# Nanobody variants against a Dermabacter DUF3263 protein

The target is a DUF3263 domain-containing protein from Dermabacter.

Target sequence, possibly a single domain of the protein: MTDEPLADEPQLSETDRVILDLEARVYRSAGAKERDILRLTGLTPSGYHARLVRLMREPAAVRYAPSVVRRLRERTRS

Starting nanobody, numbered sequentially along the chain: DVQLQESGGGSVQAGGSLTLSCTASGLGVIIRSMGWYRQAPGKERELIATIYGYNYTKYKDSVQGRFIITRDNTGDNTKSTVTLQMNRLKPEDTAVYYCNTRLYLRGRDTWGQGTRVTVSS

All structures here are computed, and every verdict on binding comes from a prediction rather than a measurement.

## The CDR loops around target Arg25 and Tyr64

The first variant is I31T/Y52W/Y104I. In the starting binder, Ile31 in CDR1 grazes target Asp21, and Tyr52 in CDR2 rests on target Glu9 and Pro10. Tyr104 in CDR3 lies against target Glu14, Arg17, Val18 and Asp21, with hydrogen bonds to Asp21 and Tyr64. Predicted binding is improved, and the variant becomes the parent sequence, the best design so far and the base for further swaps.

The pose shifts. Thr31 meets target Val18, Trp52 extends its packing to target Tyr64, and Ile104 has no lasting contact. Binder Tyr54 gains packing on target Asp21 and Arg25 and a hydrogen bond to Arg25, while the binder's Gly28 and Asn55 lose contacts. An unfavorable approach of binder Arg32 to target Arg17 also disappears. The larger indole ring and relieved charge repulsion may both help, but no single swap can take the credit.

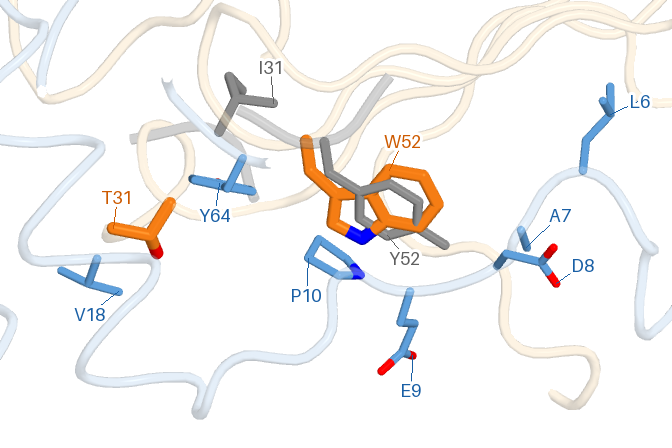
Y52W and I31T near target Glu9, Pro10, Val18 and Tyr64, with old side chains in gray, new ones in orange and target residues in blue. The close-ups each come from a single predicted structure, whose polar contacts are dashed; only those that persist from model to model count as bonds in the text.

I30W replaces a CDR1 isoleucine that packs against target Arg25 and Leu40. The calculation disfavors it. Trp30 keeps those partners and adds target Asp21 and Leu22, and binder Asp76 gains a backbone hydrogen bond to target Arg25. However, binder Tyr54 stops packing on that arginine, and binder Asn77 on target Asp36. The bulky ring probably makes its contacts at its neighbors' expense.

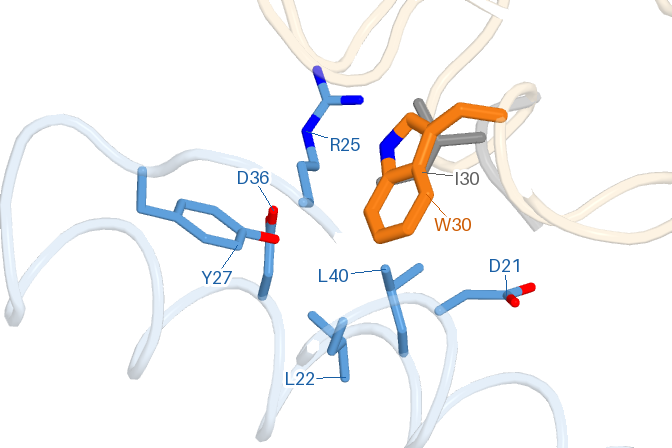
I30W among target Asp21, Leu22, Arg25 and Leu40.

In T50F/W52H/L105S, the binder's Thr50 and Leu105 only brush target Leu6 and Met1, respectively, while its Trp52 covers target Glu9, Pro10 and Tyr64. The result is a large predicted loss, with no reliable pose. Shrinking the tryptophan to a more polar ring is a plausible cause, though the other swaps may contribute.

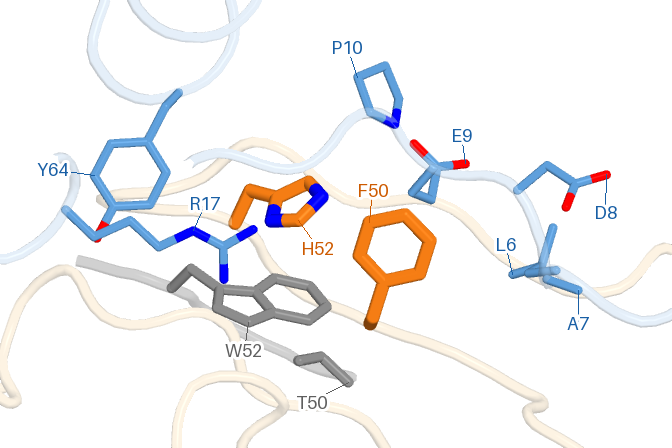
W52H and T50F beside target Leu6, Glu9, Pro10 and Tyr64.

## Target residues 64 to 68 and the surrounding interface

N55E alters a CDR2 asparagine in faint contact with target Tyr64, Ala65 and Pro66. This swap is computed to be favorable and joins the parent sequence. Glu55 packs along target Ala65, Pro66 and Ser67, and forms hydrogen bonds to the Ser67 side chain and the backbone of Ser67 and Val68. These target residues lie at the start of a helix, where exposed backbone NH groups welcome a negative charge. Glutamate likely has both the reach and the charge to cap it.

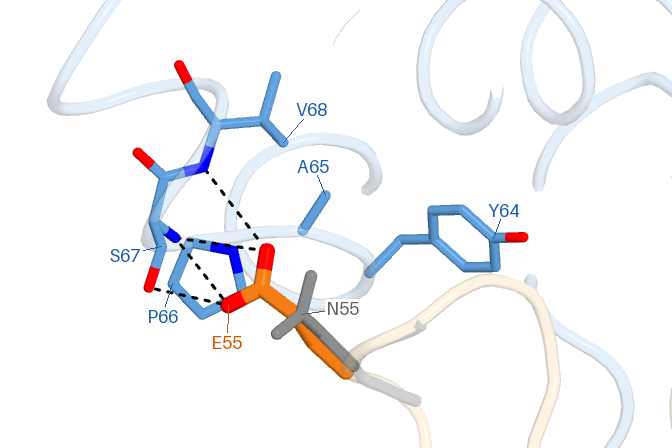
N55E next to target Ala65, Pro66, Ser67 and Val68.

I30R puts a charge in place of the binder isoleucine lying on target Arg25 and Leu40. Predicted affinity is lower. Arg30 forms a salt bridge with target Asp36, but leaves Leu40 and sits against the like-charged target Arg25. Binder Tyr56 picks up target Arg63, while binder Thr31 and Trp52 lose target Leu40 and Tyr64, respectively. The salt bridge apparently cannot repay the repulsion and lost packing.

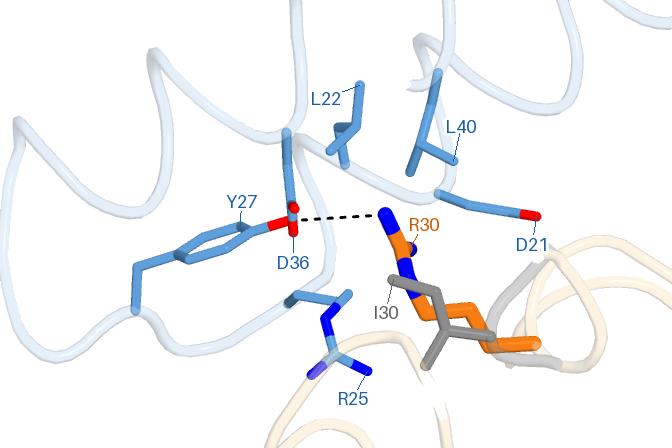
I30R with target Arg25, Asp36 and Leu40.

G53L/R102N/L103E spans CDR2 and CDR3. Binder Gly53 makes a backbone hydrogen bond to target Tyr64, binder Arg102 skims target Ala7, and binder Leu103 has no consistent partner. The variant is strongly disfavored by the calculation and cannot be placed with confidence. A side chain at position 53 might crowd the close backbone approach, but the CDR3 swaps could also be responsible.

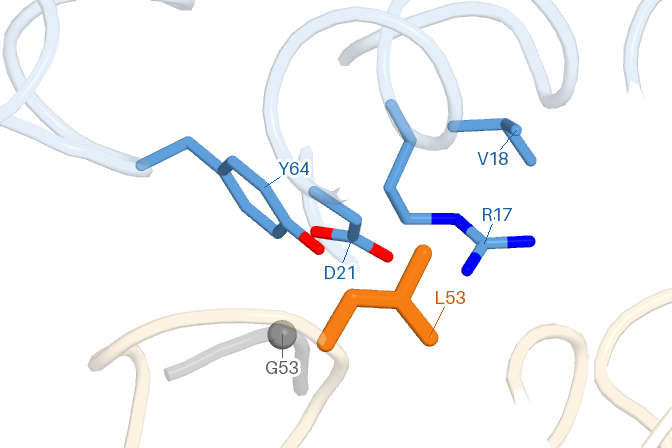
G53L near target Arg17, Asp21 and Tyr64, with the variant overlaid on the parent's pose.

R102S shortens the CDR3 arginine that only skims target Ala7. Predicted binding is essentially unchanged, and the parent sequence keeps its arginine. Ser102 makes no persistent contact, which suggests that neither the length nor the charge of arginine is needed here.

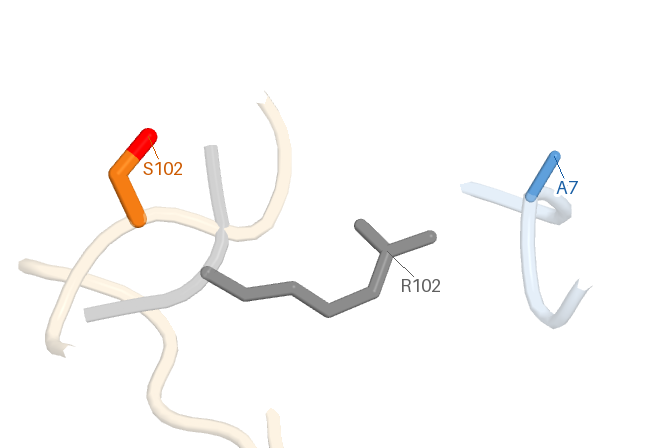
R102S and target Ala7.

Next comes W52Y/E55M/L103N. In the parent sequence, Trp52 packs on target Glu9, Pro10, Arg17 and Tyr64, Glu55 bonds to target Ser67 and Val68, and Leu103 has no stable contact. Predicted affinity is much lower, and no dependable pose emerges. Methionine cannot reproduce the carboxylate's hydrogen bonds and tyrosine offers less surface than tryptophan, but the cost of each swap is unresolved.

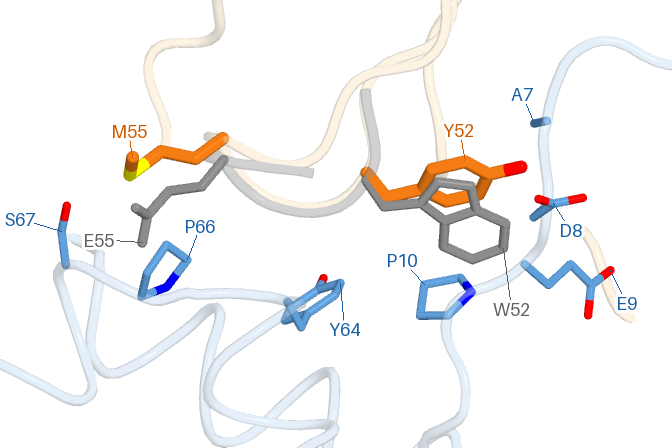
W52Y and E55M near target Glu9, Pro10, Tyr64 and Ser67, with the variant superposed on the parent's pose.

R102Y places an aromatic ring where the binder's arginine lightly touches target Ala7. Predicted binding is sharply reduced, and the model settles on no convincing complex. The old contact does not explain this. Since serine is tolerated, the trouble may be the ring's rigid bulk or its effect on the shape of CDR3.

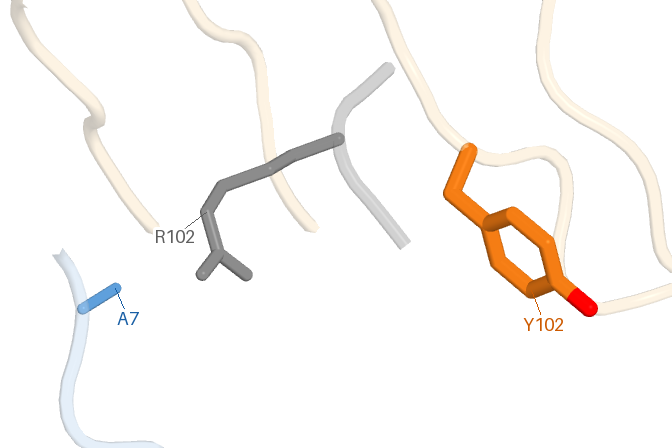
R102Y beside target Ala7, with the variant placed on the parent's pose.

E55H exchanges the binder glutamate that packs on target Ala65 through Ser67 and bonds to Ser67 and Val68. The swap is computed to be unfavorable. His55 retains packing on target Ala65 and a hydrogen bond to Ser67, but loses the bonds to the target backbone. Like the original asparagine, it lacks a negative charge, supporting the idea that the helix end prefers a carboxylate.

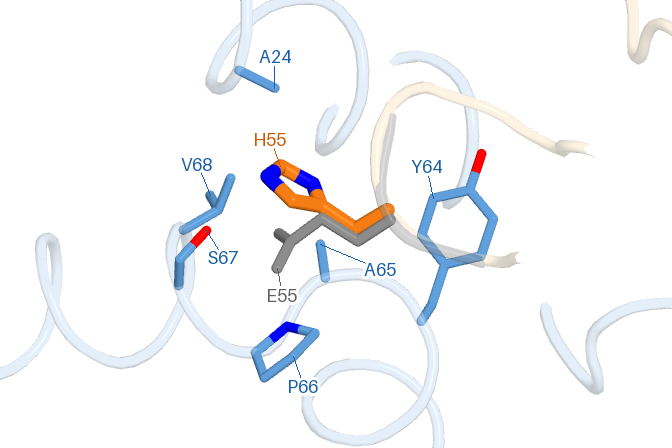
E55H alongside target Ala65, Pro66, Ser67 and Val68.

## CDR1 and the length of CDR2

L27Q/I30F/G53K changes binder Leu27, in marginal contact with target Arg39; binder Ile30, on target Arg25 and Leu40; and binder Gly53, whose backbone bonds to target Tyr64. A large predicted loss follows, without a trustworthy pose. Added bulk at either 30 or 53 could be to blame, and a role for Gln27 cannot be excluded.

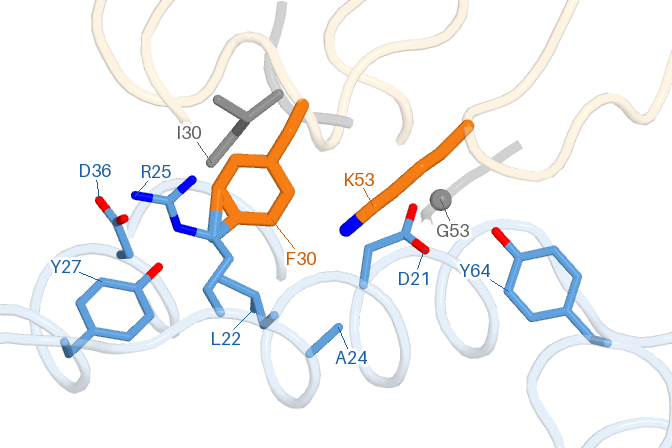
I30F and G53K near target Asp21, Arg25 and Tyr64.

K58Y replaces a CDR2 lysine resting on target Ala7. The calculation strongly disfavors it and yields no confident placement. That modest contact hardly accounts for the effect. One possibility is that a flexible, positive side chain suits the target's acidic N-terminal stretch, with its Glu4, Asp8 and Glu9, better than a neutral ring does.

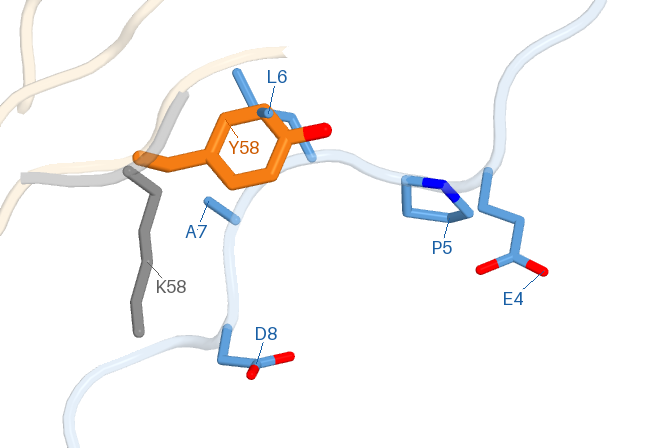
K58Y near target Glu4, Leu6, Ala7 and Asp8, with the variant mapped onto the parent's pose.

G53K/Y59F/L103F involves the binder glycine bonded to target Tyr64, a binder tyrosine that grazes target Leu6, and a binder leucine without a regular partner. Predicted affinity falls far below that of the parent sequence, and the pose is uncertain. As with the earlier replacements of Gly53, there may be no room for a side chain, but accompanying swaps again prevent a firm conclusion.

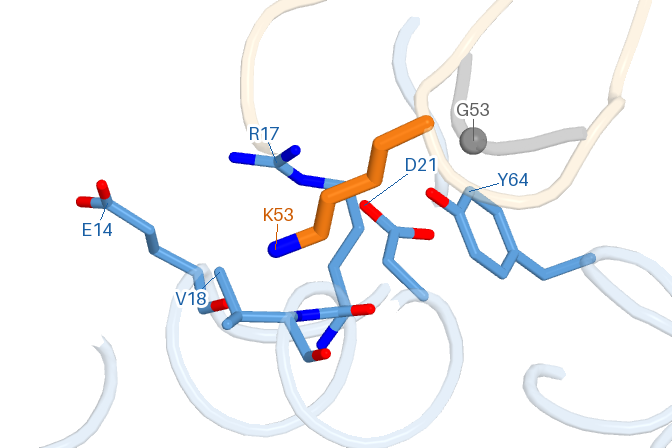
G53K near target Arg17, Asp21 and Tyr64, with the variant overlaid on the parent's pose.

L27F enlarges the CDR1 leucine that just reaches target Arg39. Predicted binding is greatly reduced. Phe27 packs on target Leu40, but the pose shifts, separating binder Thr31 from that leucine and binder Trp52 from target Arg17. The ring seems to compete for a surface already in use, disturbing contacts as far away as CDR2.

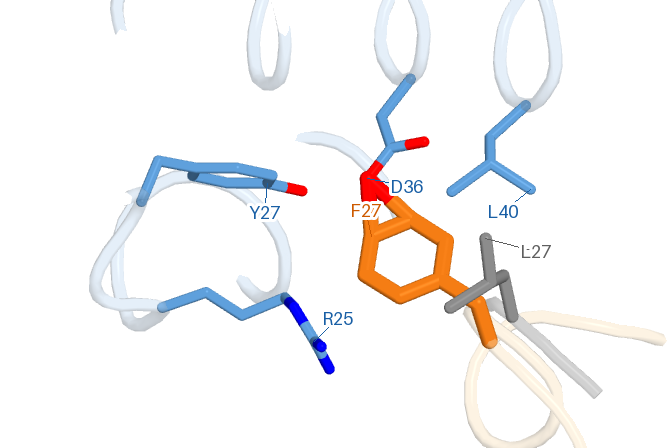
L27F near target Arg25, Asp36 and Leu40, with the parent binder superposed on the variant's pose.

W52Y/Y54P/E55S falls wholly within CDR2. Binder Trp52 lies on target Glu9, Pro10, Arg17 and Tyr64. Binder Tyr54 packs on target Asp21, Ala24 and Arg25 and hydrogen-bonds to Arg25, while binder Glu55 engages target Ala65 through Val68. The combination is computed to be highly unfavorable, with no credible pose. Each new side chain is smaller, and proline also constrains the backbone, so the loop probably loses both contact surface and shape.

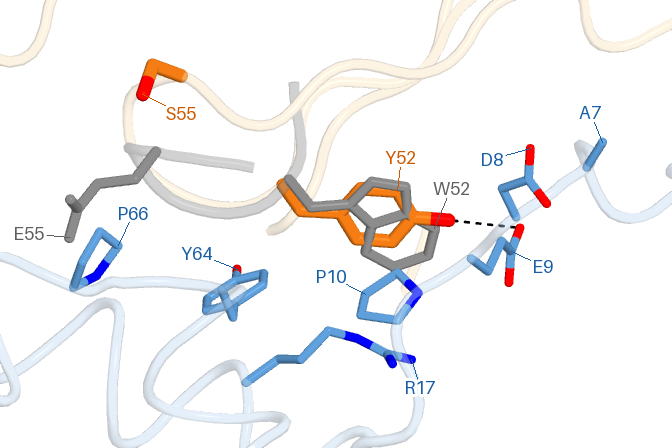
W52Y and E55S near target Glu9, Pro10, Tyr64 and Pro66.

In I30L/Y54R/Y59A, binder Ile30 starts against target Arg25 and Leu40, binder Tyr54 against target Asp21, Ala24 and Arg25, and binder Tyr59 at the edge of target Leu6. The predicted loss is large. In a shifted pose, Leu30 keeps only target Arg25, Arg54 scarcely reaches target Ala24, and Ala59 still brushes target Leu6. The binder's Thr31, Trp52 and Glu55 lose their respective contacts with target Leu40, Arg17 and the Val68 backbone. Trading an aromatic partner of target Arg25 for a like charge is a likely contributor, though it is not tested alone.

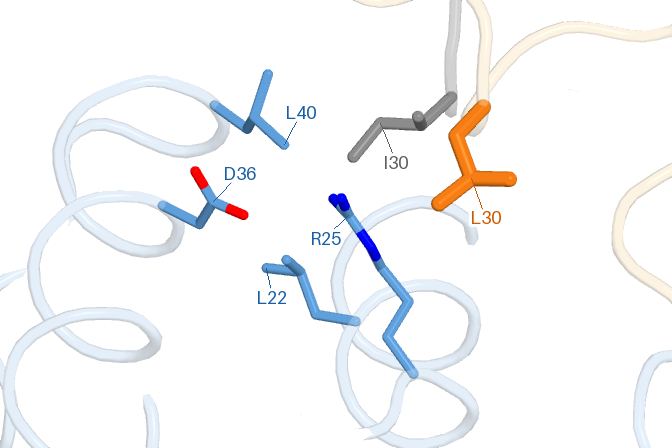
I30L with target Leu22, Arg25 and Leu40.

I30K substitutes lysine for the binder isoleucine packed on target Arg25 and Leu40. Predicted affinity is far lower, and no reliable complex is obtained. As with arginine, a positive charge beside target Arg25 and poorer hydrophobic packing are likely liabilities. Why lysine fares so much worse is unclear.

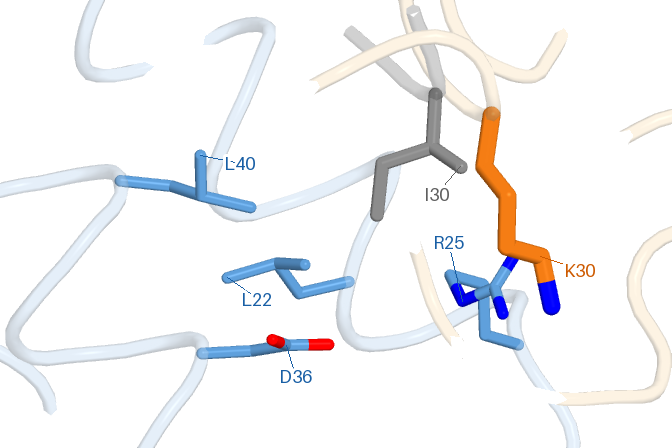
I30K near target Arg25, Asp36 and Leu40, with the variant placed on the parent's pose.

## The interface as a whole

The best design carries I31T/Y52W/N55E/Y104I. Its predicted binding is much improved over the start, and its interface is modelled with confidence.

Its sequence is: DVQLQESGGGSVQAGGSLTLSCTASGLGVITRSMGWYRQAPGKERELIATIWGYEYTKYKDSVQGRFIITRDNTGDNTKSTVTLQMNRLKPEDTAVYYCNTRLILRGRDTWGQGTRVTVSS

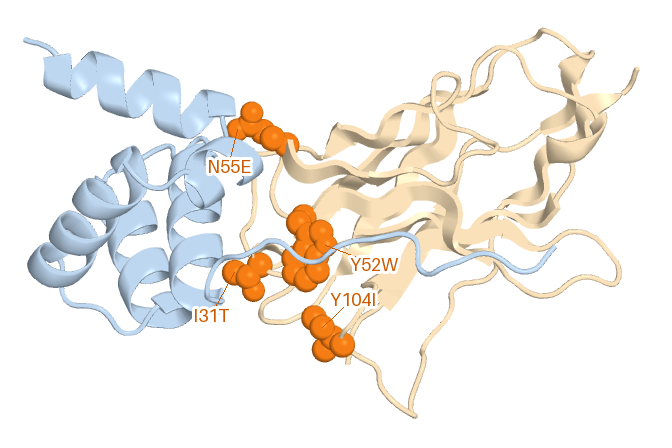
The whole final complex, with the target in pale blue, the binder in pale orange and side chains that differ from the start as orange spheres.

The predictions favor an interface centered on CDR2. The best-supported preference is glutamate at binder position 55, bonded to the helix start at target Ser67 and Val68. Next to it, the model has tryptophan at 52 spanning target Glu9, Pro10, Arg17 and Tyr64, glycine at 53 bonding to Tyr64, and tyrosine at 54 against target Asp21, Ala24 and Arg25. These look worth keeping, although they are only ever changed in combination. Binder Tyr56 adds packing on target Pro10 and Tyr64, and lysine is preferred to tyrosine at binder position 58.

In CDR1, the calculation favors a compact hydrophobic residue, isoleucine, at 30 against target Arg25 and Leu40, with binder Thr31 resting on target Val18 and Leu40. The binder's framework residues Asn73, Thr74, Gly75 and Asn77 extend the interface over target Ala24 to Val26 and Asp36, while CDR3 contributes little direct contact.

The predictions argue against positive charge or a bulky ring at binder position 30, phenylalanine at 27, tyrosine at 102 and, less certainly, a side chain at 53. On this target, a new contact is not expected to pay if it displaces existing packing around Arg25 and Leu40.